Student: An aspartate near the end of a helix stands out among the arginines of this site. What are we binding, and with what?

Tutor: The target is an excisionase family DNA binding protein from Actinomycetes, and the binder is an antibody Fv. All structures and binding effects here are computed rather than measured.

Student: The target sequence is: MTRSPAPTAPKRRLTDIATGASALGVDPRTIRRWIADGRLPGYRVGGKLLRVDMADIDALVTPVTSTKVAS

The starting antibody is: VH: QVQLQQSGPRLVRPSQTLSLTCAISGDSSNDELSALSWIRQSPSRGLEWLGRTFPFEPGDNDYAVSVKSRITVNPDTSRNQFTLQLNSVTPEDTALYYCARQGDIGGRPYIALLYWGQGTLVTVSS VL: QSALTQPASVSGSPGQSITISCTGTSSLIENDARLSWYQQHPDKAPKVLLYEASKRPSGVSSRFSGSKSGNTASLTISGLQAEDQADYHCSSITSNSQRVFGGGTKLTVL

Predicted complex (target, then binder):
């Protein structure tokens, strides 16, 4: 039942909001809203710049062609 | 250290607009995402979130359903301030009003309201 | 009526443990990232006590702890002290970006 990261998860792959939004096909404002609502972790670089981890972005993608919905 | 300082009138007549200002000072290390909120408190309703703005994302405001038709929250990033306007007030809008800001803990943004203004008691009365 | 239900008051004696509950829908309670607790002394603004359901910011005593069971989040204060007498509020955010607070709990230390 666990949705754990890979056992040897790579270093964080931080990217800007626009890149994360593009990967999901959503407006960058959607990503910022998700961070502000606790739906997606956000990270600061240099104390100012807002980033997301691409691993967290990838984790939001659920395959729909599977025979079962991922829990 | 981030500090929020409120200003505005304490007495407003029914049917008028309640306007409050919140000035933000201190370290701006987490200013890009930090949503700015207005909250009010009364004995009958407790703490009631009214709305928020994202200062660097104009037009991305969220408002409480209960006041959505009467509220505007405006950021003014050039003055490091944001305002509350609540139209057509009635005595039921009498409350202690707070501004508050989401903040970072351990270098990451969280939804927790880490910074609060001092509060402004606003009375709506004839 | 708040979407997060708290008892109106609780009381305890110095040294005891007390628990304040916060009950809501699964969507309000199940995601730790949306849950926070605030302490409010008279005539003061609320102060963050717990975030992510159970984590303490720097400067918050380990006497304060958080837990969840079903659709109920709980704040437990162990080793109750006189200065713990305050109002306590839980908070969450809906999927429609509506922040909600519980009705608040007045803690009296006898």
């Amino acid at each position: 039942m666990t949705r754990s990261p890979a056992p040897t998860a790579p270093k964080r792959r931080l990217t800007d909001i626009a890149t994360g939004a593009s990967a999901l096909g959503v407006d960058p404002r959607t990503i910022r809203r998700w961070i502000a609502d606790g739906r997606l972790p956000g990270y600061r670089v240099g104390g100012k710049l807002l980033r997301v981890d691409m691993a967290d972005i990838d984790a939001l993608v659920t395959p729909v062609t599977s025979t079962k919905v991922a829990s | 250290q981030v500090q929020l300082q409120q200003s505005g009138p304490r007495l407003v007549r029914p049917s008028q607009t309640l306007s409050l200002t919140c000035a933000i000072s201190g370290d701006s290390s987490n200013d890009e995402l930090s949503a700015l909120s207005w909250i009010r408190q009364s004995p009958s309703r407790g703490l009631e979130w009214l709305g928020r703005t994202f200062p660097f994302e104009p037009g991305d405001n969220d408002y409480a359903v209960s006041v959505k038709s009467r509220i505007t929250v405006n950021p003014d990033t050039s003055r490091n301030q944001f305002t509350l306007q609540l139209n057509s007030v009635t005595p039921e809008d009498t409350a202690l009003y707070y501004c508050a800001r989401q903040g970072d803990i351990g270098g990451r943004p969280y939804i927790a309201l880490l910074y609060w203004g001092q509060g402004t008691l606003v009375t709506v009365s004839s | 009526q708040s979407a997060l239900t708290q008892p109106a008051s609780v009381s305890g004696s110095p040294g005891q443990s007390i628990t304040i509950s916060c009950t809501g829908t699964s969507s309000l309670i199940e995601n730790d990232a949306r849950l926070s607790w605030y302490q409010q002394h008279p005539d003061k603004a609320p102060k963050v006590l717990l975030y992510e359901a159970s984590k303490r910011p720097s400067g918050v005593s380990s006497r304060f702890s958080g837990s969840k069971s079903g659709n109920t989040a709980s704040l437990t204060i162990s080793g109750l002290q006189a200065e713990d007498q305050a109002d306590y509020h839980c908070s969450s955010i809906t999927s429609n970006s509506q922040r909600v607070f519980g009705g608040g709990t007045k803690l009296t230390v006898l």

Numbering runs sequentially along each chain. Heavy-chain E57, in CDR-H2, forms a salt bridge with target R32. Does E57->D weaken binding?

Tutor: No, it is predicted to strengthen it, and this design becomes the parent. D57 pairs with both target R29 and R32, so the shorter acid may sit better between these helical arginines.

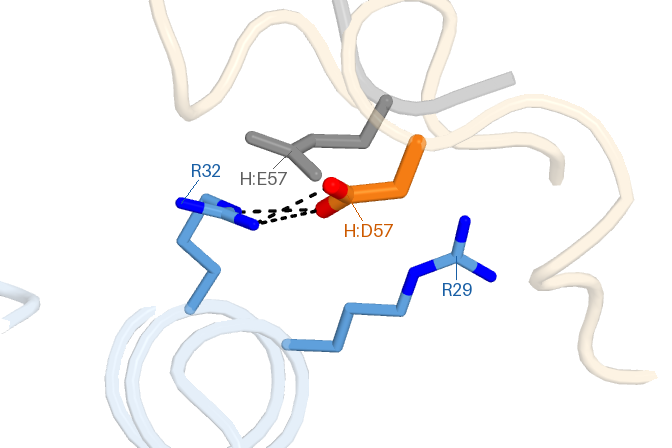
Heavy-chain E57->D, with the old side chain gray, the new one orange, and target R29 and R32 blue. In every panel, a dashed line is a polar contact in that particular model; a bond that most other predictions lack is treated as absent in the text.

Student: Light-chain S97, in CDR-L3, hydrogen-bonds to that aspartate, target D37. Does S97->G send binding up, down, or leave it flat?

Tutor: Down, in the prediction. Glycine only grazes D37 and loses the hydrogen bond, though the cost may come from a more flexible loop.

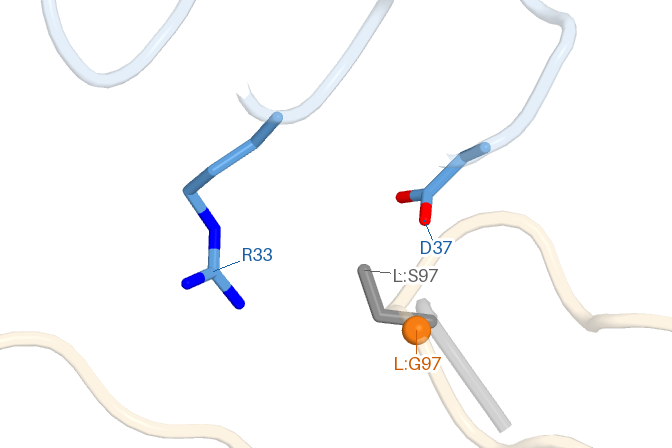
Light-chain S97->G with target R33 and D37.

Student: Light-chain I93, also in CDR-L3, rests against target D37. Which way does I93->R move binding?

Tutor: Downward, as modelled. Arginine hydrogen-bonds to the backbone of target A36, but heavy-chain L33 and P109 leave target I35, and heavy-chain I111 leaves D37. The long side chain probably disturbs its neighbours.

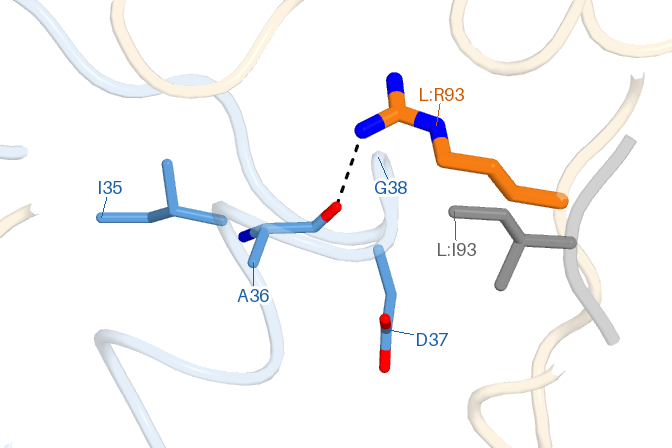
Light-chain I93->R with target I35 through G38.

Student: Heavy-chain L33, in CDR-H1, touches target R32, I35 and A36. Heavy-chain D60, in CDR-H2, touches target R29 and pairs with R33. Is L33->Y + D60->E the better binder?

Tutor: No, predicted comparable, so the parent stays. Y33 keeps only target R32, while E60 forms salt bridges with R29 and R33. A loss and a gain may cancel.

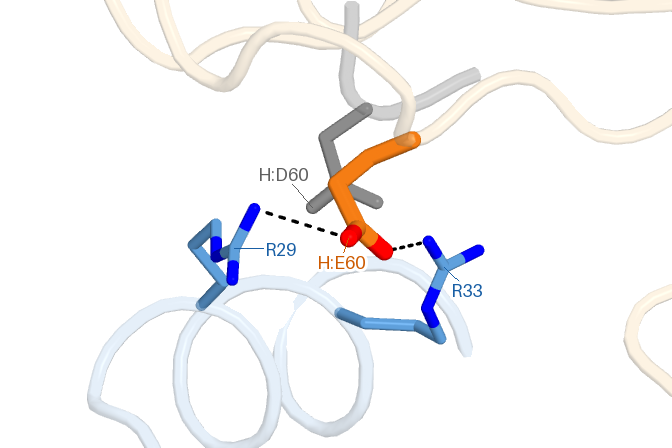
Heavy-chain D60->E with target R29 and R33.

Student: Does heavy-chain D60->N, at that same partner of target R33, weaken binding?

Tutor: Yes, it is predicted to. Asparagine still hydrogen-bonds to R33 but cannot form a salt bridge, which suggests that the charge matters.

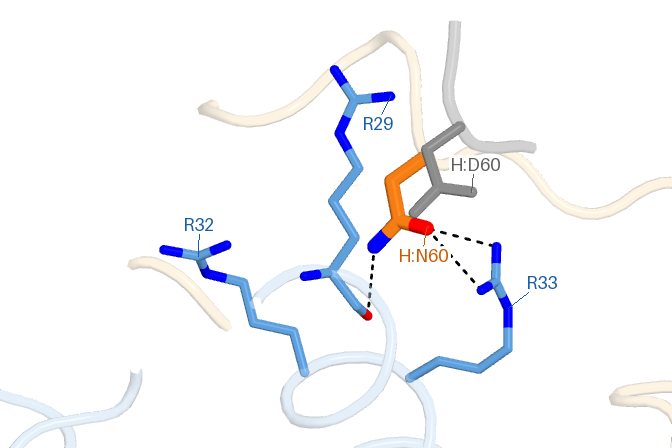
Heavy-chain D60->N with target R29, R32 and R33.

Student: Back to the serine bonded to target D37: up, down, or flat for light-chain S97->A?

Tutor: Flat, by prediction. Alanine hardly reaches D37, and heavy-chain D57 takes over the salt bridge to target R33 from heavy-chain D60. The serine's hydrogen bond seems dispensable, which points to flexibility as glycine's problem.

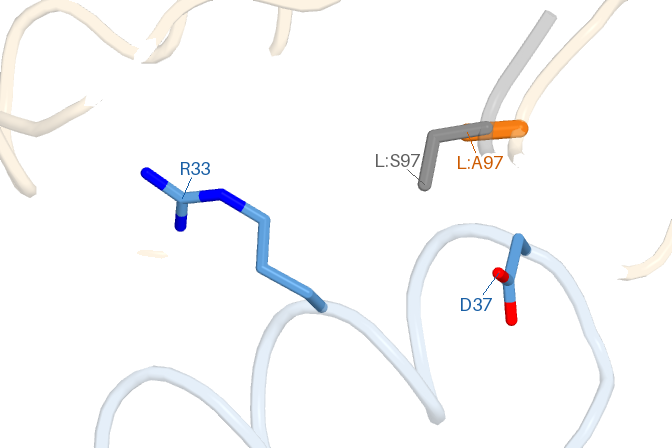
Light-chain S97->A with target R33 and D37.

Student: Heavy-chain R108, in CDR-H3, lies against target Y43 and hydrogen-bonds to the backbone of G42. In which direction does R108->F shift binding?

Tutor: No shift is predicted. Phenylalanine makes no lasting contact, and heavy-chain D104 loses its salt bridge to target R44. Heavy-chain Y110 replaces P109 against target I35, but the contacts do not really explain the tolerance.

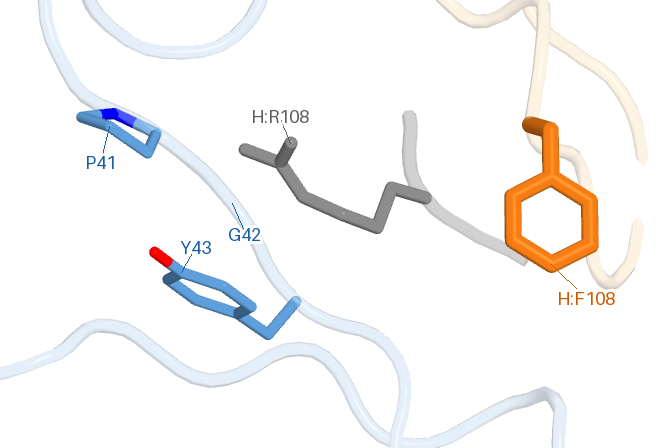
Heavy-chain R108->F with target P41, G42 and Y43.

Student: Light-chain A33, in CDR-L1, sits against G38 in a target loop. Is A33->K the better binder?

Tutor: No, predicted worse. Lysine still meets G38, but heavy-chain R108 loses its bond to target G42. Extra bulk or positive charge plausibly suits this arginine-rich surface poorly.

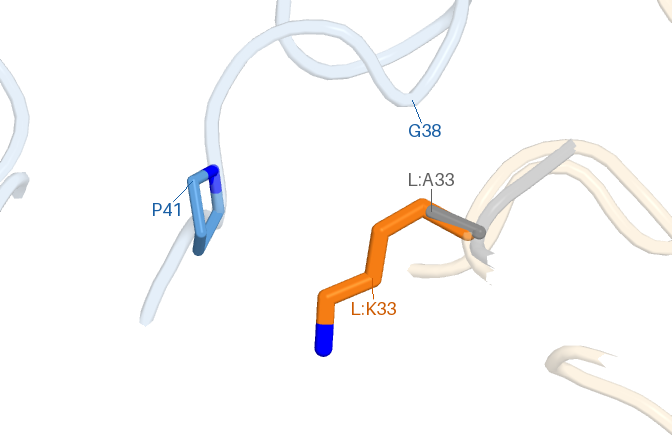
Light-chain A33->K with target G38 and P41.

Student: Heavy-chain D57 pairs with target R29 and R32, and light-chain I93 touches target D37. Does D57->W + I93->H weaken binding?

Tutor: Yes, in the prediction. Histidine stays against D37, while tryptophan leans on R32 with both salt bridges gone. Losing the acid is a likely cause, though neither change is isolated.

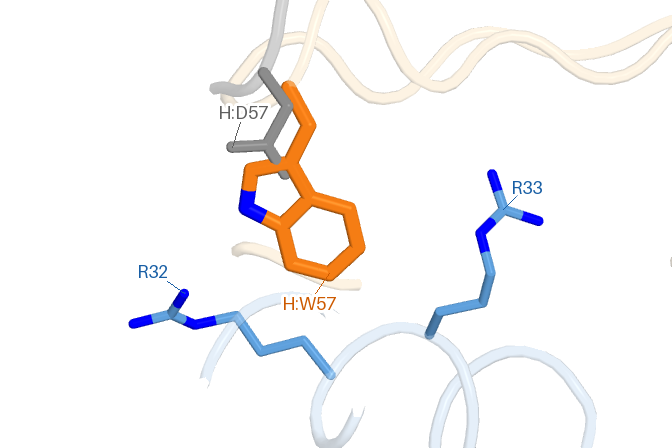
Heavy-chain D57->W with target R32 and R33, the old binder laid onto the new pose.

Student: Heavy-chain A35, in CDR-H1, has no regular target contact, and heavy-chain I111, in CDR-H3, touches target D37. Up, down, or flat for A35->V + I111->T?

Tutor: Up, as computed, making this the parent. Valine brushes target A36, threonine stays against D37, and the backbones of heavy-chain L33 and G107 gain hydrogen bonds to target R44. The loops may seat better, but the credit belongs to the pair.

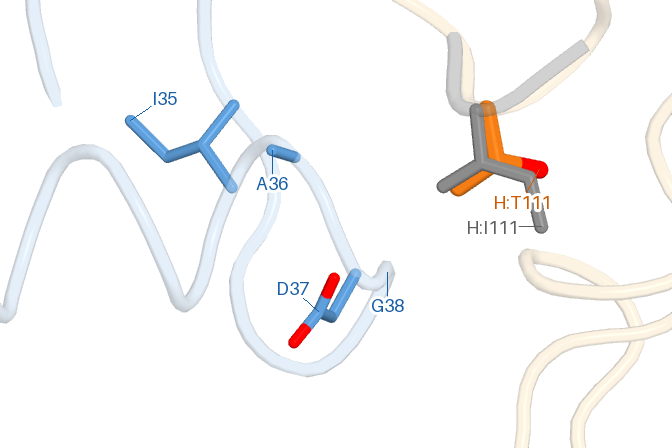
Heavy-chain I111->T with target I35 through G38.

Student: Heavy-chain A112, in CDR-H3, makes no lasting target contact. Which way does A112->P move binding?

Tutor: Neither way, as modelled. Proline also stays off the target, and the loop apparently accommodates it.

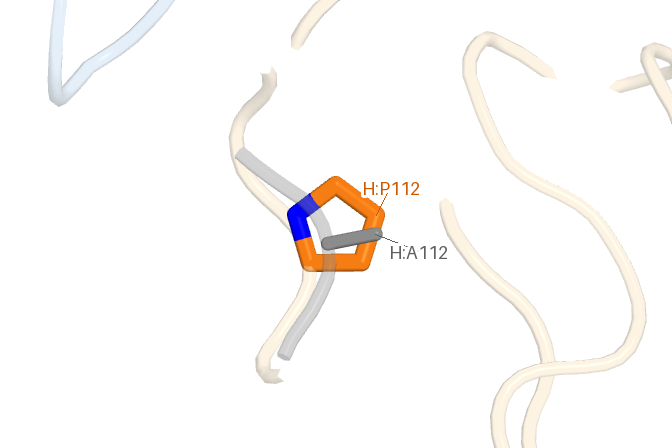
Heavy-chain A112->P, with no target residue near enough to draw.

Student: Heavy-chain L33 now nestles against target R32, I35 and L50. Is L33->M the better binder?

Tutor: No, predicted comparable. Methionine touches those three and adds target A36. Either aliphatic side chain seems adequate for this largely hydrophobic patch.

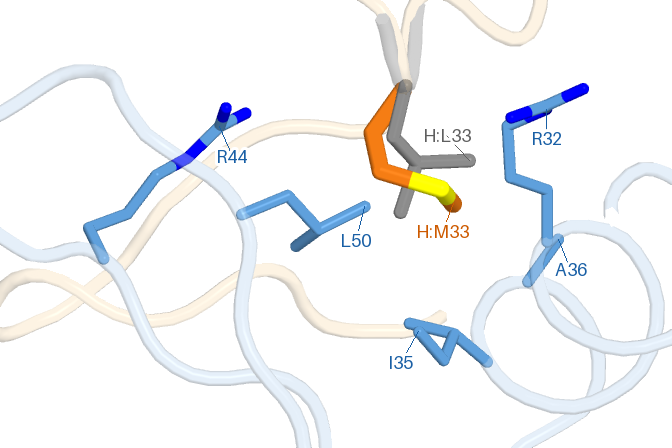
Heavy-chain L33->M with target R32, I35, A36, R44 and L50.

Student: Heavy-chain F54, in CDR-H2, covers target R33 and A36, and heavy-chain T111 touches target D37. Does F54->W + T111->N weaken binding?

Tutor: Yes, predicted binding falls sharply. Asparagine adds a hydrogen bond to the backbone of D37, but tryptophan loses A36, and heavy-chain E32 and L33 lose contacts with target L50 and R44, respectively. The larger ring may fit the helix poorly, though either change could be responsible.

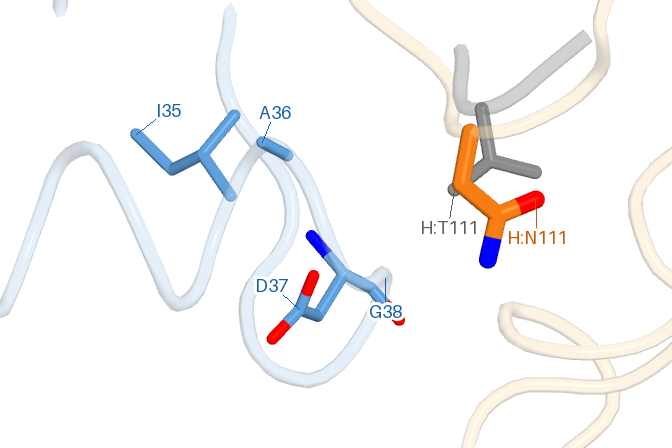
Heavy-chain T111->N with target I35 through G38.

Student: Heavy-chain D57 touches target R29 and pairs with R32. Heavy-chain P109, in CDR-H3, meets target I35, G42 and R44. Up, down, or flat for D57->E + P109->V?

Tutor: Flat, by prediction. Glutamate keeps the R32 salt bridge and reaches target P28, but approaches the like charge of target D27. Valine gains a backbone hydrogen bond with G42, while heavy-chain L33 slips off R32 and I35. These effects may balance.

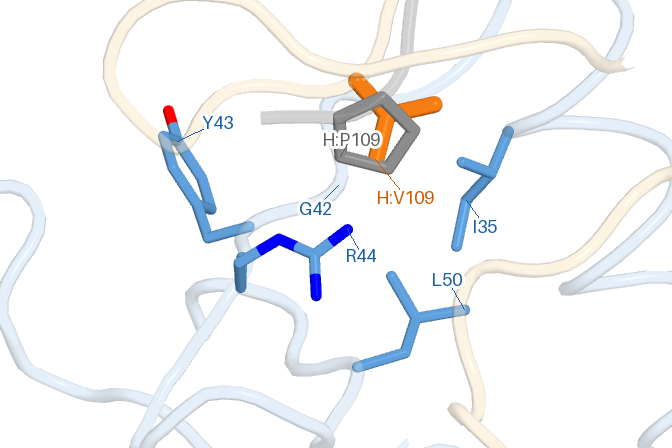
Heavy-chain P109->V with target I35, G42, Y43, R44 and L50.

Student: Heavy-chain V35 just reaches target A36, and light-chain A33 rests on target G38. In which direction does V35->Y + A33->V shift binding?

Tutor: Steeply downward, as modelled. Tyrosine presses on A36 and valine keeps G38, but heavy-chain F54 shifts from target R33 and A36 to R32. Crowding is a reasonable inference, from either enlargement or both.

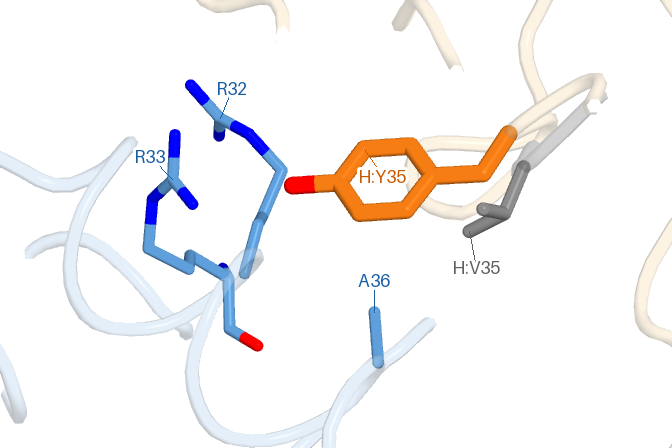
Heavy-chain V35->Y with target R32, R33 and A36.

Student: Heavy-chain Y110, in CDR-H3, has no consistent target contact. Is Y110->T the better binder?

Tutor: Yes, predicted better, and it becomes the parent. Threonine also stays off the target, and the backbone bonds from heavy-chain L33 and G107 to target R44 disappear. The contacts do not explain the gain.

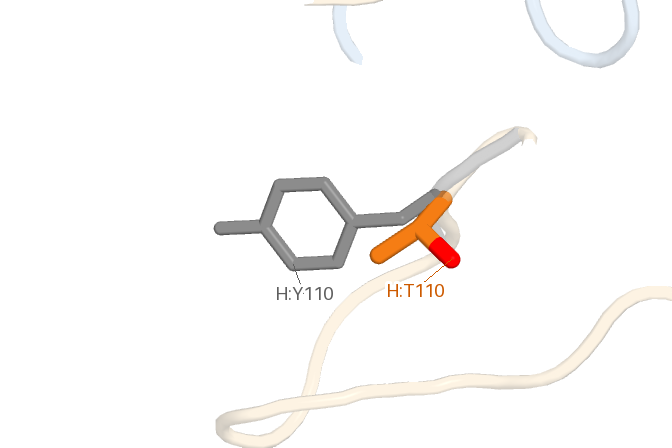
Heavy-chain Y110->T, with no target residue near enough to draw.

Student: Which design ranks highest overall?

Tutor: The one carrying heavy-chain E57->D + A35->V + I111->T + Y110->T, predicted to bind far better than the start. Its sequence is: VH: QVQLQQSGPRLVRPSQTLSLTCAISGDSSNDELSVLSWIRQSPSRGLEWLGRTFPFDPGDNDYAVSVKSRITVNPDTSRNQFTLQLNSVTPEDTALYYCARQGDIGGRPTTALLYWGQGTLVTVSS VL: QSALTQPASVSGSPGQSITISCTGTSSLIENDARLSWYQQHPDKAPKVLLYEASKRPSGVSSRFSGSKSGNTASLTISGLQAEDQADYHCSSITSNSQRVFGGGTKLTVL

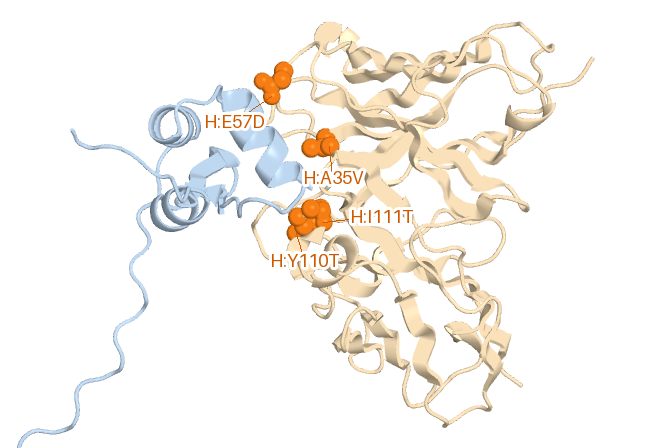
The final complex, with the target pale blue, the binder pale orange, and side chains that differ from the start as orange spheres.

Student: What does this target want from a binder?

Tutor: The predictions favor acids facing its helical arginines: heavy-chain D57 at target R32, and heavy-chain D60 and D62 at target R33. Beside them, heavy-chain F54 covers target A36, and leucine or methionine at heavy-chain 33 covers target I35 and L50. Heavy-chain P109 and D104 meet the strand carrying target R44.

Target D37 sits among heavy-chain R52, its salt-bridge partner, heavy-chain T111, and light-chain I93 and S97, where alanine also serves. The predictions favor heavy-chain V35 and T111 together, threonine over tyrosine at heavy-chain 110, and a small light-chain residue 33 against target G38.

They disfavor neutralizing heavy-chain D60, glycine at light-chain 97, and long positive side chains at light-chain 33 or 93. Larger aromatics at heavy-chain 35, 54 or 57 also look risky, though that evidence comes only from paired changes.